# Antibody Fv design against a LexA repressor DNA-binding domain-containing protein

Target, from Lederbergia galactosidilytica: MNRSNQGAFKTRNLSWRQKEIILAIKEYVEDNGYPPSYRELTNLVGLKSVSTLAGHLDRLKAKGYVSFMPGLPRTLSLNKEINVE

Starting Fv, with heavy (HC) and light (LC) chains each numbered sequentially: VH: DVQLQESGPSLVKPSQTLSLTCSVTGDVSTINYVSWIRKFPGNRLEYMGFVQLKRYTGYNPSLKSRISITRDTSKNQYYLDLNSVTTEDTATYYCANRDGDYWGQGTLVTVSA VL: DIVLTQSPATLSVTPGNSVSLSCRASQSVGNSLHWYQQKSHESPRLLIKYASTRASGIPSRFSGSGSGTDFTLSINSVETEDFGMYFCQQDYTSLSTFGGGTKLEIK

The predicted pose of the binder on its target:
Amino acid sequence: MNRSNQGAFKTRNLSWRQKEIILAIKEYVEDNGYPPSYRELTNLVGLKSVSTLAGHLDRLKAKGYVSFMPGLPRTLSLNKEINVE
Amino acid sequence: DVQLQESGPSLVKPSQTLSLTCSVTGDVSTINYVSWIRKFPGNRLEYMGFVQLKRYTGYNPSLKSRISITRDTSKNQYYLDLNSVTTEDTATYYCANRDGDYWGQGTLVTVSA
Amino acid sequence: DIVLTQSPATLSVTPGNSVSLSCRASQSVGNSLHWYQQKSHESPRLLIKYASTRASGIPSRFSGSGSGTDFTLSINSVETEDFGMYFCQQDYTSLSTFGGGTKLEIK
Repeated sequence: MNRSNQGAFKTRNLSWRQKEIILAIKEYVEDNGYPPSYRELTNLVGLKSVSTLAGHLDRLKAKGYVSFMPGLPRTLSLNKEINVE
Repeated sequence: DVQLQESGPSLVKPSQTLSLTCSVTGDVSTINYVSWIRKFPGNRLEYMGFVQLKRYTGYNPSLKSRISITRDTSKNQYYLDLNSVTTEDTATYYCANRDGDYWGQGTLVTVSA
Repeated sequence: DIVLTQSPATLSVTPGNSVSLSCRASQSVGNSLHWYQQKSHESPRLLIKYASTRASGIPSRFSGSGSGTDFTLSINSVETEDFGMYFCQQDYTSLSTFGGGTKLEIK
């Protein structure tokens, strides 16, 4: 068994901050029936700038956790479940 | 700017429940996470847990059977309940925001028979 | 749990001298390591966030460095108002933890 060759899981590990972003999207959609804007999401997770949030979302998209259409409001969607334990 | 302030009893008897409130004032729309931290005699800090967004919580495993953290969004208040206290729960209790740049002033709670 | 070990436990210094405080994590926390000062009868005050970024209003004599497991807080030319407790904190995981603290006291 080559557990040492599980490098993909290392590149897909999420910090708690990135898990918080996913949880905020999930909760917002559950409550409203549509995804948050970037500004709404920035405020929900307590980040100081939309550009910082956008960087996190780019990384989450690259890891396959989210999808969105650049320049179009409210197009965020979640592609994967996360383990919040 | 945001202000946090703890309130509650300063003296609690062993086996009772310690209940504290954190009140948030100022720009409250930027606060969706509150944690509780306590400082023991001897200057050791312990992160107790948090409530985040509407319903997500996380608790220190050493406290998990005794602790509950909740929020009331309409009042901008956050609550700590710690059950079955002993004298070892004597500490100064703080609430703080996600990034740790806003803390309450702290409230000393003494657990004594 | 991620254990943060701070050393030394106590550091005696004459004002004007420089000091360094150590924080070591039991596993990597990336740059999610923050430093606090706590003076007697006060709440903790955020000094350094994300290993090396000074919080708003923090004097330039405070600086932080490190990543992963080894972190340092440096105070250049200690002033009398700097005496007190210093804590590191990680928030890489949902359960945040604090180090045991370093007491900075006058020599």

All structures and effects described here were computed, and none was measured.

## HC phenylalanine 50 to leucine, LC threonine 93 to serine

With these swaps, predicted binding was far weaker than for the starting design, the first baseline. HC Phe50 had packed against target Trp16, which LC Thr93 only grazed. The candidate could not be placed reliably. Losing the aromatic contact was a plausible cause, though neither swap was tested alone.

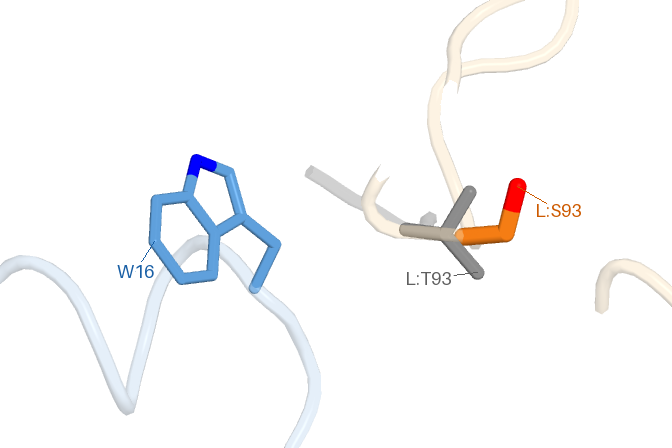
LC threonine 93 to serine near target Trp16, overlaid on the earlier pose, with the old side chain gray, the new one orange and the target blue. Each close-up shows one of several predicted models, with close polar atoms joined by dashes; some don't hold up in repeat predictions, and the text doesn't count them.

## HC lysine 54 to asparagine

This swap ranked far worse, leaving the binding mode uncertain. HC Lys54 had packed on target Glu27, hydrogen-bonded to it through the backbone and formed a salt bridge with target Asp31. Short, neutral asparagine probably lacked the reach and charge for this acidic patch.

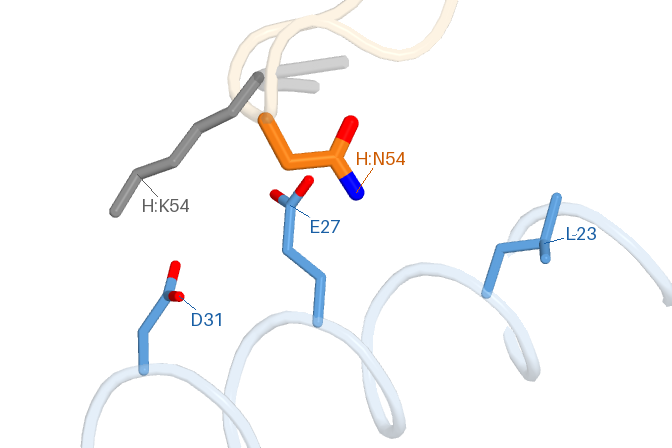
HC lysine 54 to asparagine, overlaid on the earlier pose, with target Leu23, Glu27 and Asp31.

## HC aspartate 99 to proline

Proline left predicted affinity about unchanged, and the baseline stayed. The salt bridge from HC Asp99 to target Arg17 disappeared, and proline found no lasting partner. The pose also shifted, which may have offset the loss.

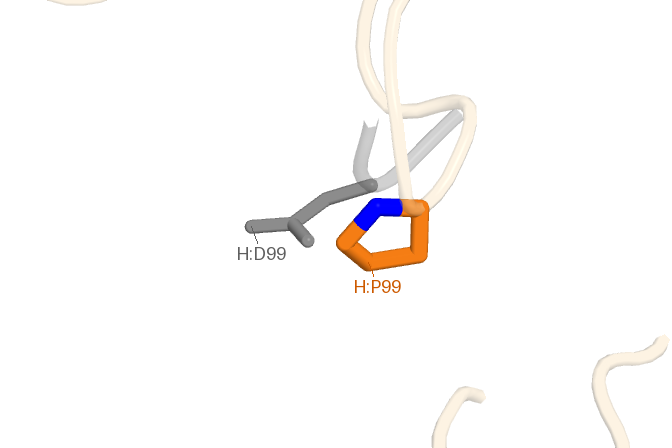
HC aspartate 99 to proline, with the old binder overlaid on the new pose.

## HC threonine 30 to tryptophan, LC serine 94 to glycine

The pair ranked level with the baseline and was not kept. HC Trp30 packed on target Lys48, where threonine had made no stable contact, and HC Asn32 gained packing on target Leu44. However, LC Gly94 only brushed target Trp16, against which serine had packed. Gains and losses may have cancelled.

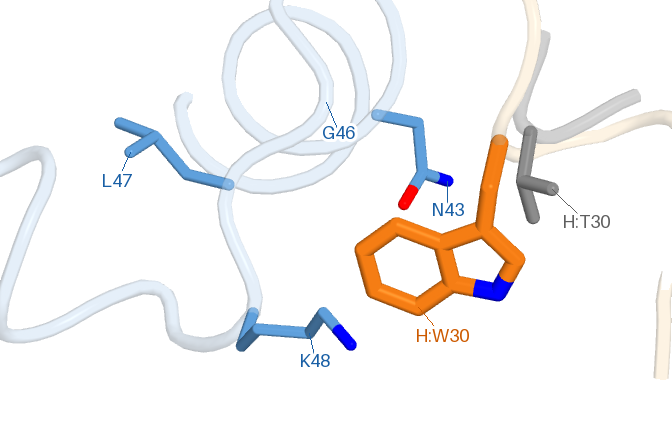
HC threonine 30 to tryptophan, with target Asn43, Gly46, Leu47 and Lys48.

## HC glutamine 52 to histidine

Histidine was predicted to destabilize the complex greatly. HC Gln52, in CDR-H2, had packed against target Glu20 and hydrogen-bonded to it. The compact polar ring may have reproduced neither interaction well, but no dependable pose emerged to show this.

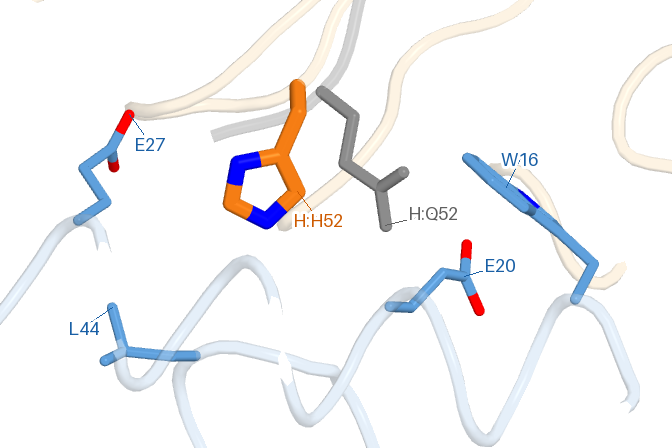
HC glutamine 52 to histidine, overlaid on the earlier pose, with target Trp16, Glu20, Glu27 and Leu44.

## HC arginine 98 to glutamine, LC tyrosine 92 to histidine

Predicted affinity decreased sharply, and the candidate's placement was uncertain. HC Arg98 had formed a salt bridge with target Glu20, despite lying near the like-charged target Arg17. LC Tyr92 had packed on target Ser15 and shared a backbone hydrogen bond with target Trp16. Glutamine could not keep the salt bridge, although either swap could have been responsible.

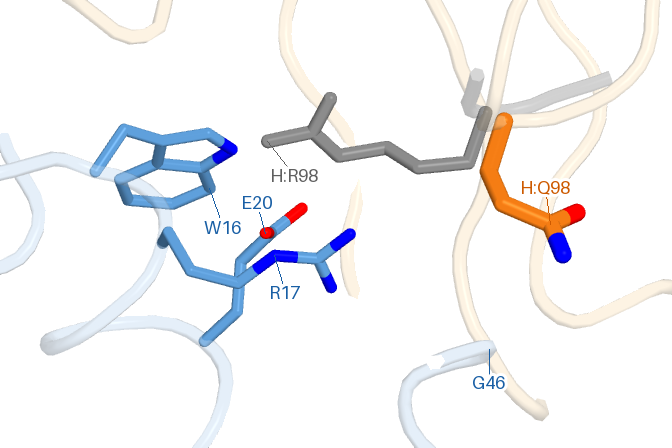
HC arginine 98 to glutamine, overlaid on the earlier pose, with target Trp16, Arg17, Glu20 and Gly46.

## HC arginine 55 to leucine, LC tyrosine 92 to phenylalanine

This candidate ranked worse and lacked a trustworthy pose. HC Arg55 had formed salt bridges with target Glu27, Glu30 and Asp31, which leucine could not make. LC Phe92 kept the ring but dropped the hydroxyl. The lost charge seemed the likelier cause, but the effects were not separated.

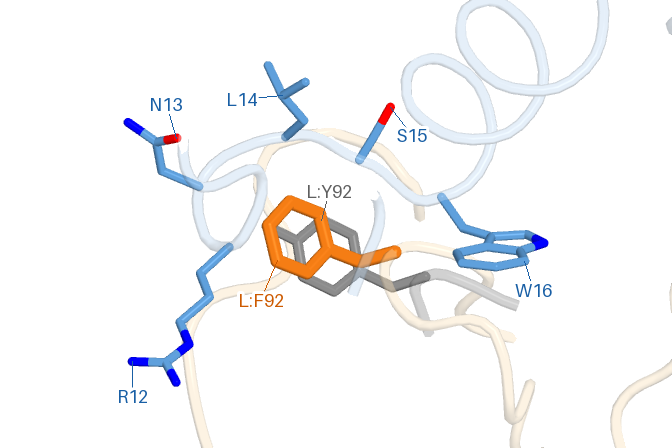
LC tyrosine 92 to phenylalanine, with target Arg12, Asn13, Leu14, Ser15 and Trp16.

## HC glutamine 52 to histidine, HC leucine 53 to aspartate

Together these made predicted binding far weaker, with no well-defined complex. HC Leu53 had rested on target Leu23, Ala24 and Leu44, a nonpolar patch that would be expected to disfavor aspartate. However, HC His52 alone had already caused a large drop, so the cost of aspartate remained unknown.

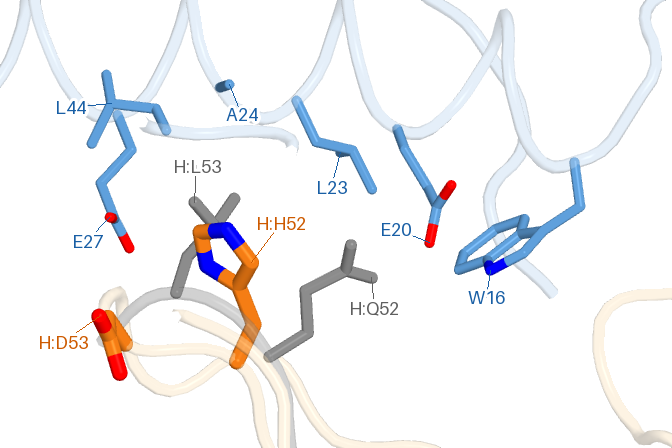
HC leucine 53 to aspartate and glutamine 52 to histidine, overlaid on the earlier pose, with target Trp16, Glu20, Leu23, Ala24, Glu27 and Leu44.

## HC serine 29 to isoleucine, HC glutamine 52 to phenylalanine

Predicted affinity increased greatly, and this candidate became the baseline. HC Ile29, like serine, only skimmed target Asn43. HC Phe52 gave up glutamine's hydrogen bond but still packed on target Glu20. HC Tyr33 now packed there too, while HC Asn32 gained a hydrogen bond to the target Asn43 backbone and packing on target Leu44. A large nonpolar ring may have seated CDR-H1 better, though the swaps shared the credit.

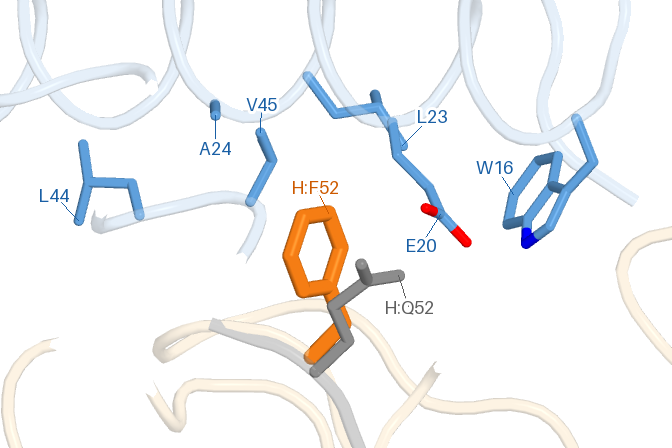
HC glutamine 52 to phenylalanine, with target Trp16, Glu20, Leu23, Ala24, Leu44 and Val45.

## HC phenylalanine 52 to leucine

Leucine ranked worse than the new baseline. It packed on target Trp16 as well as Glu20, and contacts appeared from HC Phe50, HC Leu53 and LC Tyr92. Yet HC Asn32 lost its hydrogen bond to target Asn43, and HC Tyr33 its packing on target Glu20. Alongside the histidine result, this suggested that the site preferred a side chain both aromatic and nonpolar.

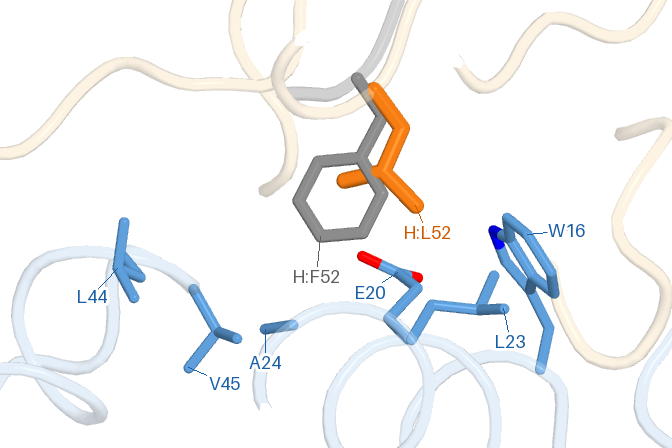
HC phenylalanine 52 to leucine, with target Trp16, Glu20, Leu23, Ala24, Leu44 and Val45.

## HC aspartate 99 to alanine, LC serine 94 to asparagine

These swaps were predicted to destabilize the complex. HC Ala99 lost the salt bridge to target Arg17, while LC Asn94 packed on target Trp16 as serine had. The bridge may have mattered here, but proline had removed it from an earlier baseline at no evident cost, so the cause stayed open.

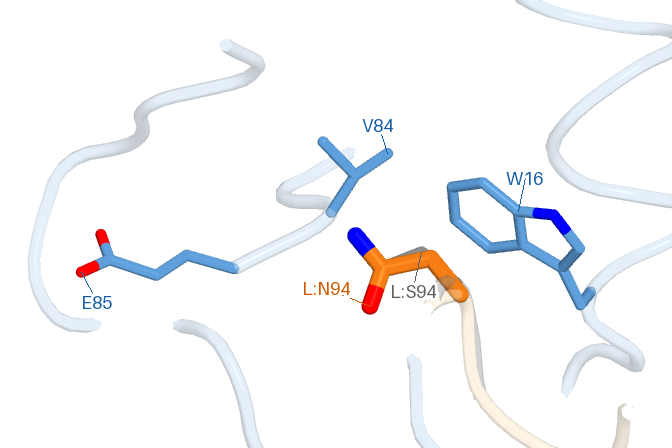
LC serine 94 to asparagine, with target Trp16, Val84 and Glu85.

## HC arginine 98 to lysine, LC tyrosine 92 to leucine

The candidate ranked far worse and could not be positioned with confidence. In the baseline, HC Arg98 packed on target Arg17 and formed a salt bridge with target Glu20, while LC Tyr92 lightly touched target Arg12 and Trp16. Keeping the positive charge was not enough. Arginine's flat guanidinium group, the tyrosine ring or both may have been needed.

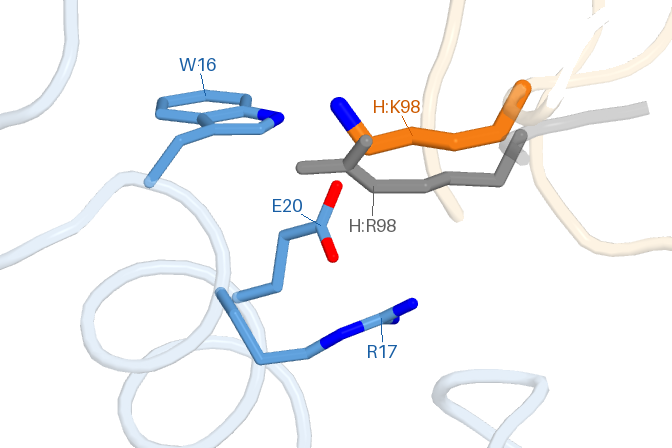
HC arginine 98 to lysine, with target Trp16, Arg17 and Glu20.

## LC serine 96 to phenylalanine

Phenylalanine made predicted binding stronger and was carried into the baseline. LC Ser96, in CDR-L3, had made no persistent contact, whereas the new ring packed on target Trp16. HC Phe50 and Tyr33 also gained packing there, with Tyr33 adding a hydrogen bond. Enclosing the indole with aromatic rings apparently outweighed a lost hydrogen bond between HC Asn32 and the target Leu44 backbone.

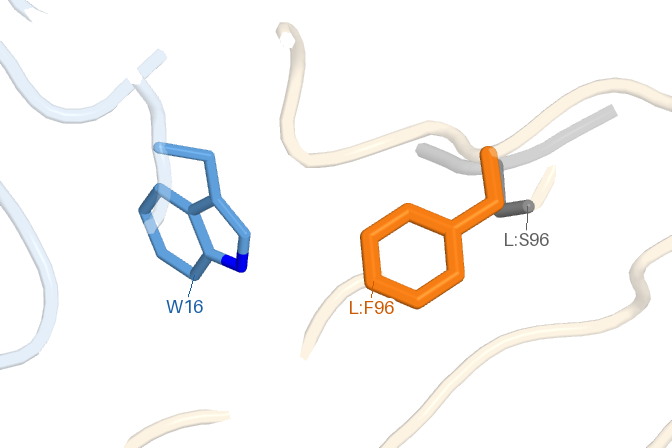
LC serine 96 to phenylalanine, with target Trp16.

## HC tyrosine 33 to histidine, LC serine 94 to threonine

Predicted affinity decreased with this pair. HC Tyr33 had hydrogen-bonded to target Trp16 and packed on both it and Glu20, but the shorter histidine hardly reached either. HC Tyr56 also lost a hydrogen bond to the target Leu23 backbone. LC Thr94 still packed on target Trp16, making histidine the likelier, though unconfirmed, cause.

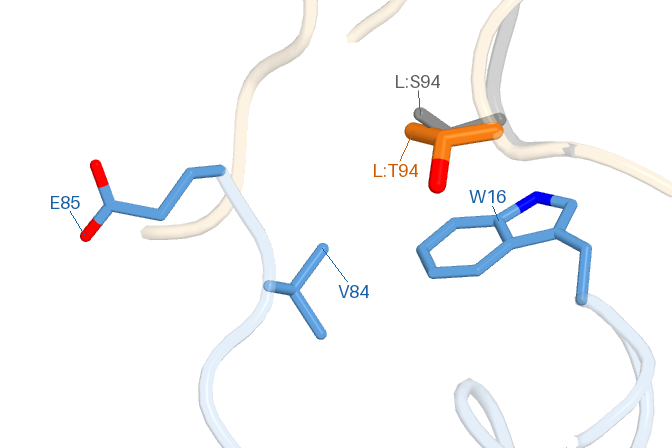
LC serine 94 to threonine, with target Trp16, Val84 and Glu85.

## LC aspartate 91 to phenylalanine

This swap ranked worse than the baseline. Both side chains made only glancing contact with target Trp16, so the added ring gained no real packing. The contacts did not explain the decline.

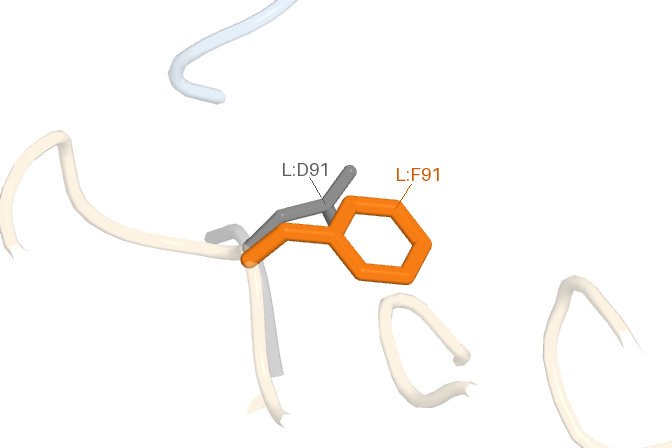
LC aspartate 91 to phenylalanine in close-up.

## Final design

The best design carried HC serine 29 to isoleucine, HC glutamine 52 to phenylalanine and LC serine 96 to phenylalanine. It ranked far better than the start, with a confidently predicted interface.

Final sequence: VH: DVQLQESGPSLVKPSQTLSLTCSVTGDVITINYVSWIRKFPGNRLEYMGFVFLKRYTGYNPSLKSRISITRDTSKNQYYLDLNSVTTEDTATYYCANRDGDYWGQGTLVTVSA VL: DIVLTQSPATLSVTPGNSVSLSCRASQSVGNSLHWYQQKSHESPRLLIKYASTRASGIPSRFSGSGSGTDFTLSINSVETEDFGMYFCQQDYTSLFTFGGGTKLEIK

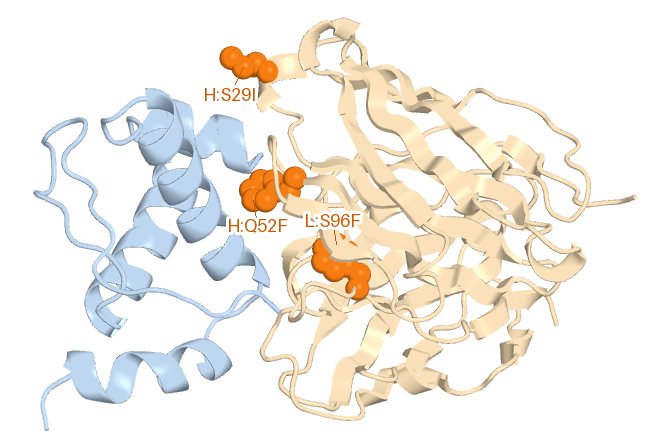
The whole final complex, with the target pale blue, the binder pale orange and side chains that differ from the start as orange spheres.

## What the target wanted from a binder

The predictions favored aromatic rings around target Trp16 and Glu20, supplied by HC Tyr33, Phe50 and Phe52 and LC Phe96. LC Tyr92 lay along target residues 12 to 16, and nonpolar HC Leu53 covered target Ala24 and Leu44.

They also favored complementary charges: long, basic HC Lys54 and Arg55 facing the target's acidic Glu27, Glu30 and Asp31, and HC Arg98 paired with target Glu20. HC Asp99 and Asp101 met target Arg17 and Lys48, although the evidence for Asp99 was mixed and Asp101 was never varied.

The clearest swaps to avoid, each tested alone, were histidine or leucine at HC 52, asparagine at HC 54 and phenylalanine at LC 91. Replacing HC Tyr33, Phe50, Leu53, Arg55 or Arg98, or LC Tyr92, was also disfavored, but only ever in combination with another swap.